Researcher: The target is the cytosine deaminase FCY1 from Microsporidia.

Target sequence: MTSNDVKYYMKEAINEAKKALIVDEVPVGCVFVRNGNIISKSHNLTNKLNDPLAHAEIVGIRSACCKNCDVYLTCEPCVMCFGVLKRLNCTIYFGCFNPIFGCSLVETSDNVFLDNQECVDLLKLFYKNENSNAPIEKRKIKTKR

Starting minibinder: QKMTLEEVRLHAKYFPFLSEEEAEEFLKELKENPDNIEEIVIEFLREKLKKVGKELDKIVEEQ

Folding the sequences together gives this model.
Amino acid sequence: MTSNDVKYYMKEAINEAKKALIVDEVPVGCVFVRNGNIISKSHNLTNKLNDPLAHAEIVGIRSACCKNCDVYLTCEPCVMCFGVLKRLNCTIYFGCFNPIFGCSLVETSDNVFLDNQECVDLLKLFYKNENSNAPIEKRKIKTKR
Amino acid sequence: QKMTLEEVRLHAKYFPFLSEEEAEEFLKELKENPDNIEEIVIEFLREKLKKVGKELDKIVEEQ
Repeated sequence: MTSNDVKYYMKEAINEAKKALIVDEVPVGCVFVRNGNIISKSHNLTNKLNDPLAHAEIVGIRSACCKNCDVYLTCEPCVMCFGVLKRLNCTIYFGCFNPIFGCSLVETSDNVFLDNQECVDLLKLFYKNENSNAPIEKRKIKTKR
Repeated sequence: QKMTLEEVRLHAKYFPFLSEEEAEEFLKELKENPDNIEEIVIEFLREKLKKVGKELDKIVEEQ
């Protein structure tokens, strides 16, 4: 797997996260890859499905056989999803940390941190929308620290 | 970079298996015990995983 492949798969996961943001879901996207092929692409659907388990990872797992995949996530999996992914023998790549519910809170892992600022910015934009009545696509993005 | 308490509140609402009431109770406990955030998060997650464990097992077994 080349550096360009890793960037490509993370970009596809980010595209899924953007789809979630447009429909007022938490902007977390997920891409499963096996043997150089995208097996599934998914994003958070907890509100639409009225299902608190419908995180991006679980939606993807429910749609395809994901055993022995590389998985690309825009956000670090929570402890729940991490456990499922490891039982499926997945290698996990992630774009930004989940400081409250992330698996790194509980244990050391061999997950691969890709340090992607766009992943962070999507989450921050979503959280700002929770404090505002303006439509997401019309809101000014505040990217300054 | 640490999140603000408001960002924690919003994360709790959307990331695991929490109702609005559970999220508010969880955030109240974190606010009242700022030095024990990690322990409180771990214990809270342990309790919630017990409730969903069978469904998680089915998800893995169906693969």

Modeller: Every structure and binding outcome here is predicted by computation rather than measured.

Researcher: The first trial is p.Lys13Arg/p.Phe15Val. Binder Lys13 forms a salt bridge with target Glu130, while Phe15 touches target Val26 and Val28 and makes a backbone hydrogen bond with His55. Does the pair help or harm binding?

Modeller: Neither, really, in the prediction. The variant cannot be placed reliably on the target, so its contacts are unknown. The starting sequence remains the working design.

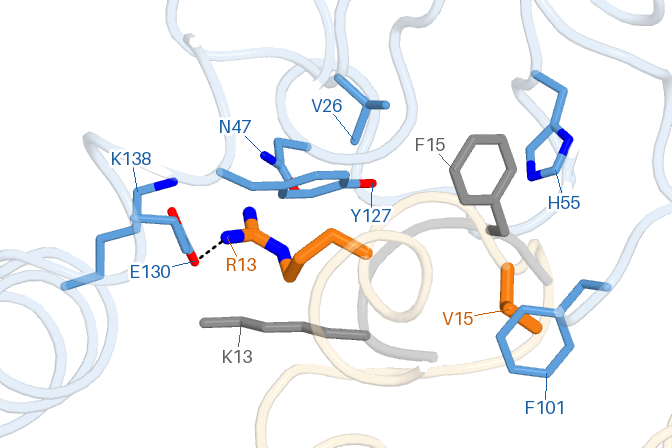
The p.Lys13Arg/p.Phe15Val sites near Val26, His55 and Glu130, with old side chains gray, new ones orange and target residues blue. These views use one predicted model apiece and draw its polar contacts as dashes; only those that persist from model to model count as bonds in the text.

Researcher: Does p.Arg9Lys/p.His11Glu sacrifice binding strength? In the binder's first helix, Arg9 has no consistent partner, while His11 lies against target Phe101 and hydrogen-bonds to Tyr127.

Modeller: No, predicted strength is roughly preserved. The pose is too uncertain to explain why, and neither mutation is kept.

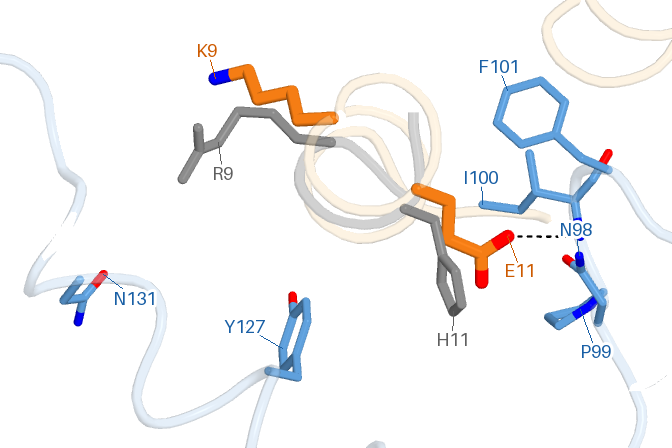
The p.Arg9Lys/p.His11Glu sites near target Phe101 and Tyr127.

Researcher: Would p.Ile42Phe/p.Gln63Met make the complex more or less stable? Binder Ile42 touches target Val106, and the terminal Gln63 hydrogen-bonds to the backbone of target Ile61, Ala64 and Cys66.

Modeller: Less stable, as modelled, with no dependable pose. Methionine lacks glutamine's hydrogen-bonding amide and phenylalanine adds bulk, so either could be responsible. Both are dropped.

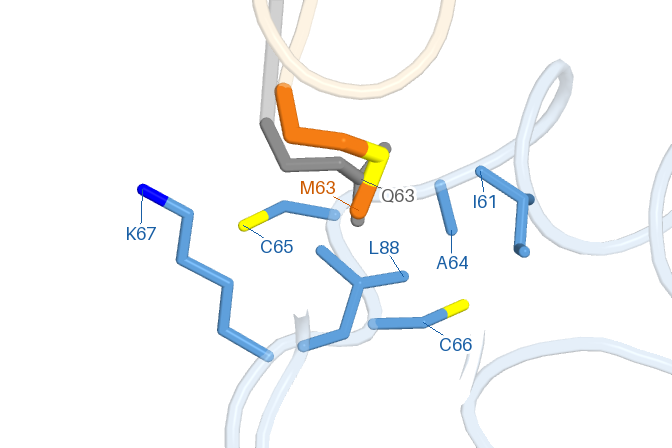
The p.Gln63Met site beside target Ile61, Ala64 and Cys66.

Researcher: Which way does p.Lys48Tyr/p.Leu56Ile shift affinity? In the binder's third helix, Lys48 makes no lasting contact, and Leu56 rests on target Met80 and Val84.

Modeller: Upward; predicted affinity rises, and both mutations enter the working design. The binder shifts, with Tyr48 meeting target Val79 and Met80, and Ile56 touching Met80, Gly83 and Val84. Covering more of this nonpolar helix plausibly helps, though this trial cannot divide the credit.

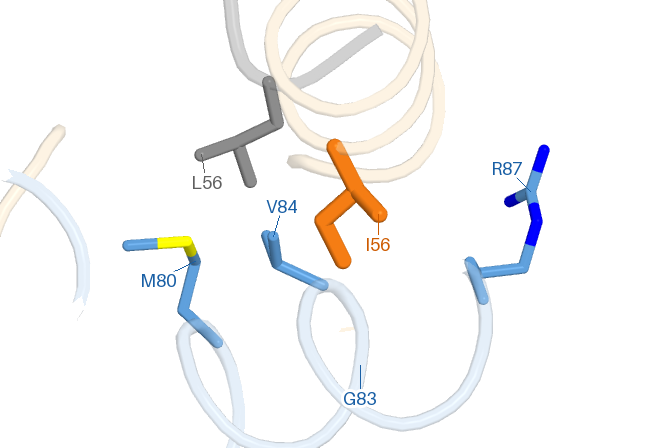
The p.Leu56Ile site with target Met80, Gly83 and Val84.

Researcher: Does p.Ile42Phe alone improve recognition? Binder Ile42 now only grazes target Leu105 and Val106.

Modeller: No, predicted recognition worsens, and isoleucine stays. No clear pose emerges, but the ring may be too bulky here. It could also have contributed to the earlier loss alongside p.Gln63Met.

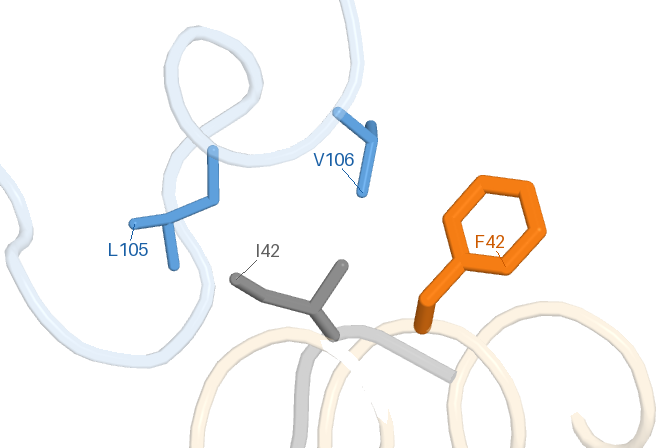
The p.Ile42Phe site near target Leu105 and Val106.

Researcher: What is the impact of p.His11Asn? Binder His11 sits against target Ile100, Phe101 and Tyr127.

Modeller: Computed binding strength is essentially unaffected, so it is not adopted. Asn11 retains only Phe101, and binder Lys13 loses its salt bridge. Together with the glutamate variant, this suggests histidine is dispensable.

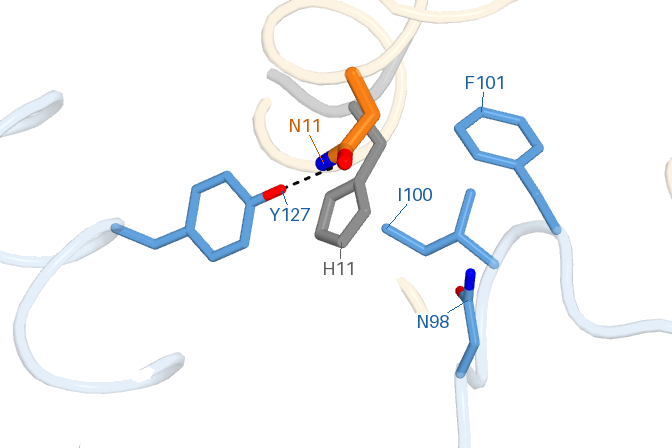
The p.His11Asn site with target Ile100, Phe101 and Tyr127.

Researcher: Does p.Phe15Asp/p.Leu45Ile help or harm? Binder Phe15, in a loop, now touches target Cys78 and Phe101. Leu45, in the third helix, meets target Val79, Phe101, Leu105 and Val106.

Modeller: It harms predicted binding and is discarded. The pose moves, leaving Asp15 against Phe101 and Ile45 against only Val79 and Val106. A charge beside an aromatic ring may be costly, as may isoleucine's different branching; the two cannot be separated.

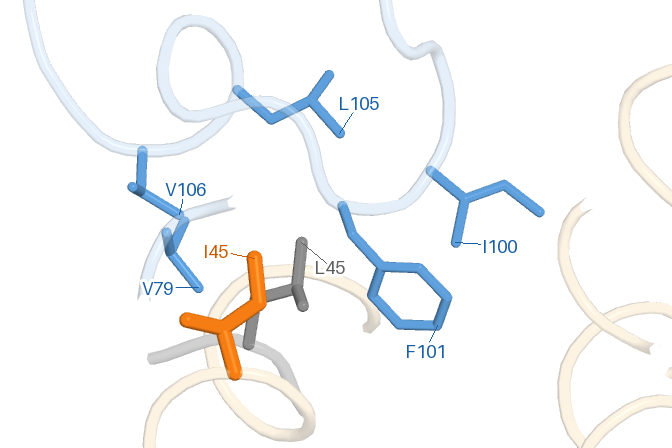
The p.Leu45Ile site among target Val79, Phe101, Leu105 and Val106.

Researcher: Does p.Ala12Gly/p.Val60Thr sacrifice strength? Binder Ala12 brushes target Phe101, and Val60 leans on target Val84 and Arg87.

Modeller: Yes, predicted strength falls, so neither is kept. There is no trustworthy pose to inspect. Glycine may loosen the first helix, or threonine's hydroxyl may sit poorly against Val84.

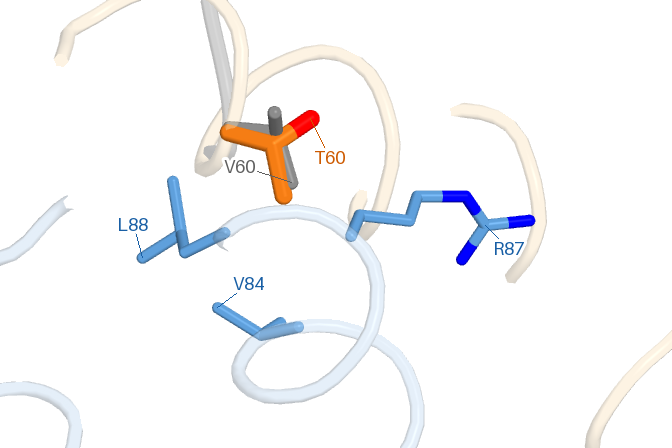
The p.Val60Thr site beside target Val84 and Arg87.

Researcher: Would the reversal p.Ile56Leu make the complex more or less stable? Binder Ile56 contacts target Met80, Gly83 and Val84.

Modeller: About equally stable in the model, so isoleucine stays. Leu56 keeps those partners and adds Arg87. Either side chain seems to fit, which points to Tyr48 as the main source of the earlier gain.

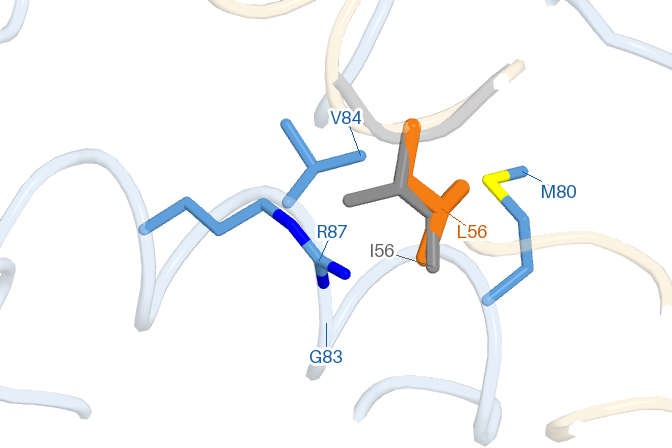
The p.Ile56Leu site with target Met80, Gly83, Val84 and Arg87.

Researcher: Predict how p.Val52Ile shifts affinity. Binder Val52, in the third helix, only just reaches target Met80.

Modeller: Upward; affinity likely rises, and Ile52 joins the working design. It settles against Met80, which binder Ile56 no longer touches. The extra carbon probably closes a small gap against the flexible, nonpolar methionine.

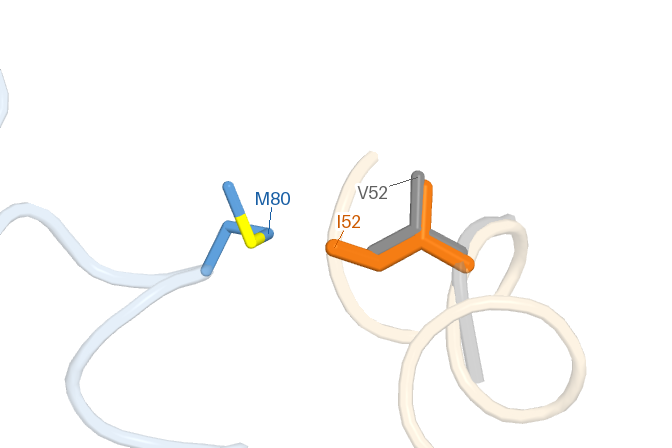
The p.Val52Ile site beside target Met80.

Researcher: Does p.Leu45Tyr improve recognition? Binder Leu45 is surrounded by target Val79, Phe101, Leu105 and Val106.

Modeller: No, predicted recognition worsens sharply, and leucine stays. The variant has no reliable pose. This hydrophobic pocket seems to select for leucine's shape, and a long ring with a polar tip probably cannot fit.

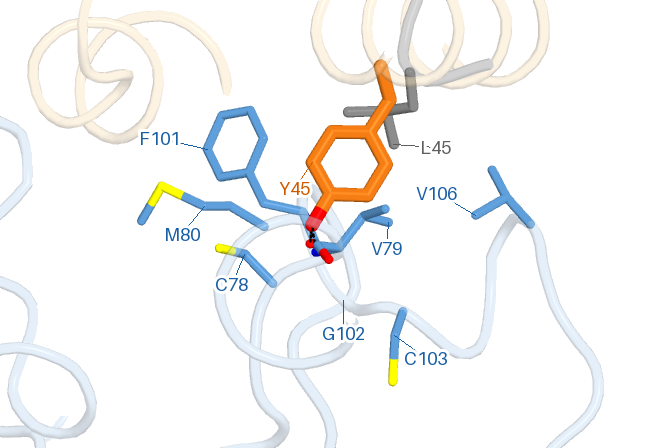
The p.Leu45Tyr site among target Val79, Phe101 and Val106.

Researcher: Identify the impact of p.Ile59Gln. Near the end of the third helix, binder Ile59 contacts target Leu53 and Val84.

Modeller: Predicted binding strength decreases greatly, so it is rejected. The binder cannot be positioned with confidence. An amide between two aliphatic side chains would presumably give up hydrophobic contact and find little to hydrogen-bond with.

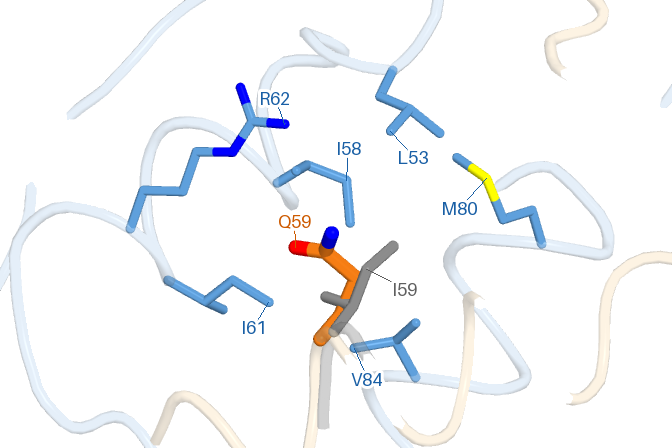
The p.Ile59Gln site near target Leu53 and Val84.

Researcher: Does p.Leu10Gln/p.Ala12Leu help or harm? In the first helix, binder Leu10 touches target Asn131 and Ala12 touches target Phe101.

Modeller: It helps, by prediction, and both carry forward. Gln10 hydrogen-bonds to Asn131 and lies against Tyr127, while Leu12 stays on Phe101. Each seems matched to its partner, amide to amide and a larger nonpolar group to the ring, but neither is tested alone.

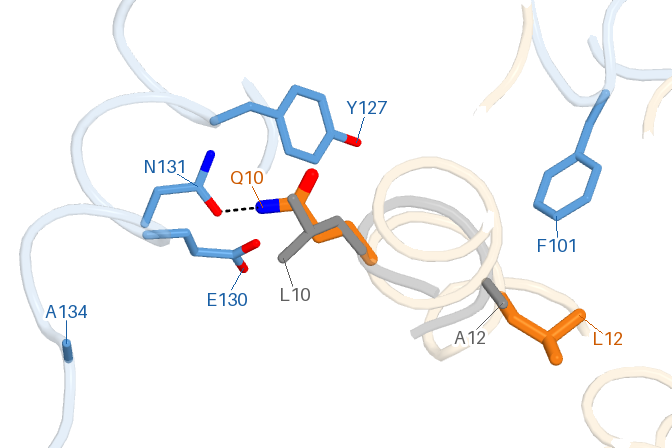
The p.Leu10Gln/p.Ala12Leu sites with target Phe101, Tyr127 and Asn131.

Researcher: Does p.Phe15Leu sacrifice strength? Binder Phe15 now rests only on target Phe101.

Modeller: No, predicted strength improves, and Leu15 enters the working design. It keeps Phe101, while neighbouring binder Tyr14 trades target Phe126 for Thr46. The contacts do not clearly explain the gain; a smaller nonpolar residue may let the loop settle better.

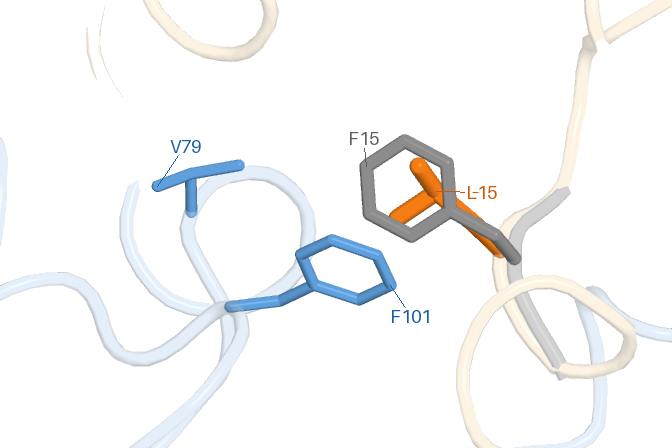
The p.Phe15Leu site near target Val79 and Phe101.

Researcher: Would p.Leu49Lys make the complex more or less stable? Binder Leu49, in the third helix, touches target Val79.

Modeller: About equally stable, as computed, so leucine remains. Lys49 keeps Val79 and adds a salt bridge to target Glu107. The cost of drawing charged groups out of water may cancel that benefit.

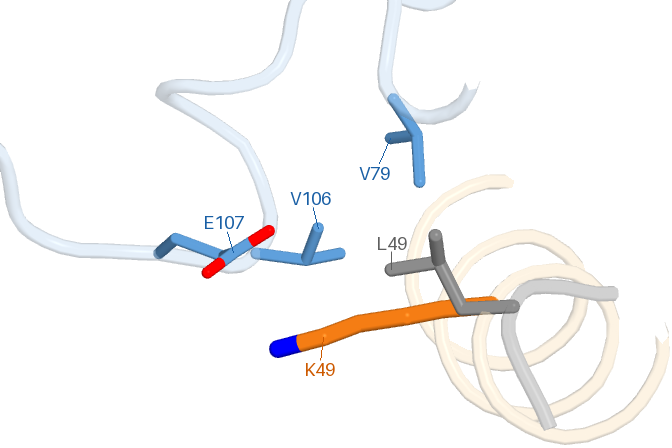
The p.Leu49Lys site with target Val79 and Glu107.

Researcher: Which way does p.Ile52Tyr/p.Gln63Glu shift affinity? Binder Ile52 sits on target Met80, and Gln63 hydrogen-bonds to the backbone of target Ile61, Ala64 and Cys66.

Modeller: Downward; affinity likely drops, and both are discarded. Tyr52 finds no steady partner, while Glu63 loses those hydrogen bonds and touches only Ile61. Tyrosine may be too large, and glutamate cannot donate hydrogen bonds to backbone carbonyls. Either could explain the loss.

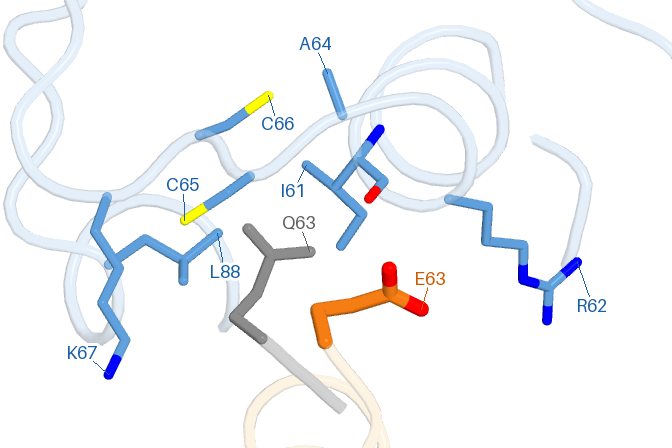
The p.Gln63Glu site near target Ile61, Ala64 and Cys66.

Researcher: Which design is best overall?

Modeller: The one carrying p.Leu10Gln/p.Ala12Leu/p.Phe15Leu/p.Lys48Tyr/p.Val52Ile/p.Leu56Ile. It is predicted to bind far better than the start, with a confidently modelled interface.

Final sequence: QKMTLEEVRQHLKYLPFLSEEEAEEFLKELKENPDNIEEIVIEFLREYLKKIGKEIDKIVEEQ

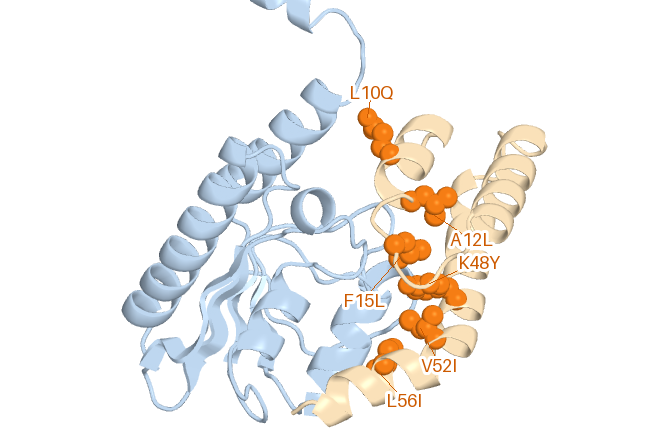
The final complex, with the target pale blue, the binder pale orange and side chains that differ from the start as orange spheres.

Researcher: What does this target want from a binder?

Modeller: The predictions favor closely fitted nonpolar side chains along the binder's third helix. Leu45 occupies the pocket of target Val79, Phe101, Leu105 and Val106, and Ile59 meets target Leu53 and Val84; these appear the most sensitive positions. Between them, the predictions favor Tyr48 against Val79, Ile52 against Met80, and isoleucine or leucine at 56. Binder Leu12 and Leu15 cover target Phe101.

Polar residues complete the modelled interface. Binder Lys13 and Tyr14 engage target Glu130, binder Asp57 and Glu62 pair with target Arg87 and Arg62 respectively, and binder Gln63 hydrogen-bonds to target backbone. Binder positions 11 and 49 tolerate some change.

The predictions argue against phenylalanine at binder position 42, tyrosine at 45 and glutamine at 59. Aspartate at 15, threonine at 60, tyrosine at 52 and replacing Gln63 also warrant caution, though each appears only alongside another mutation.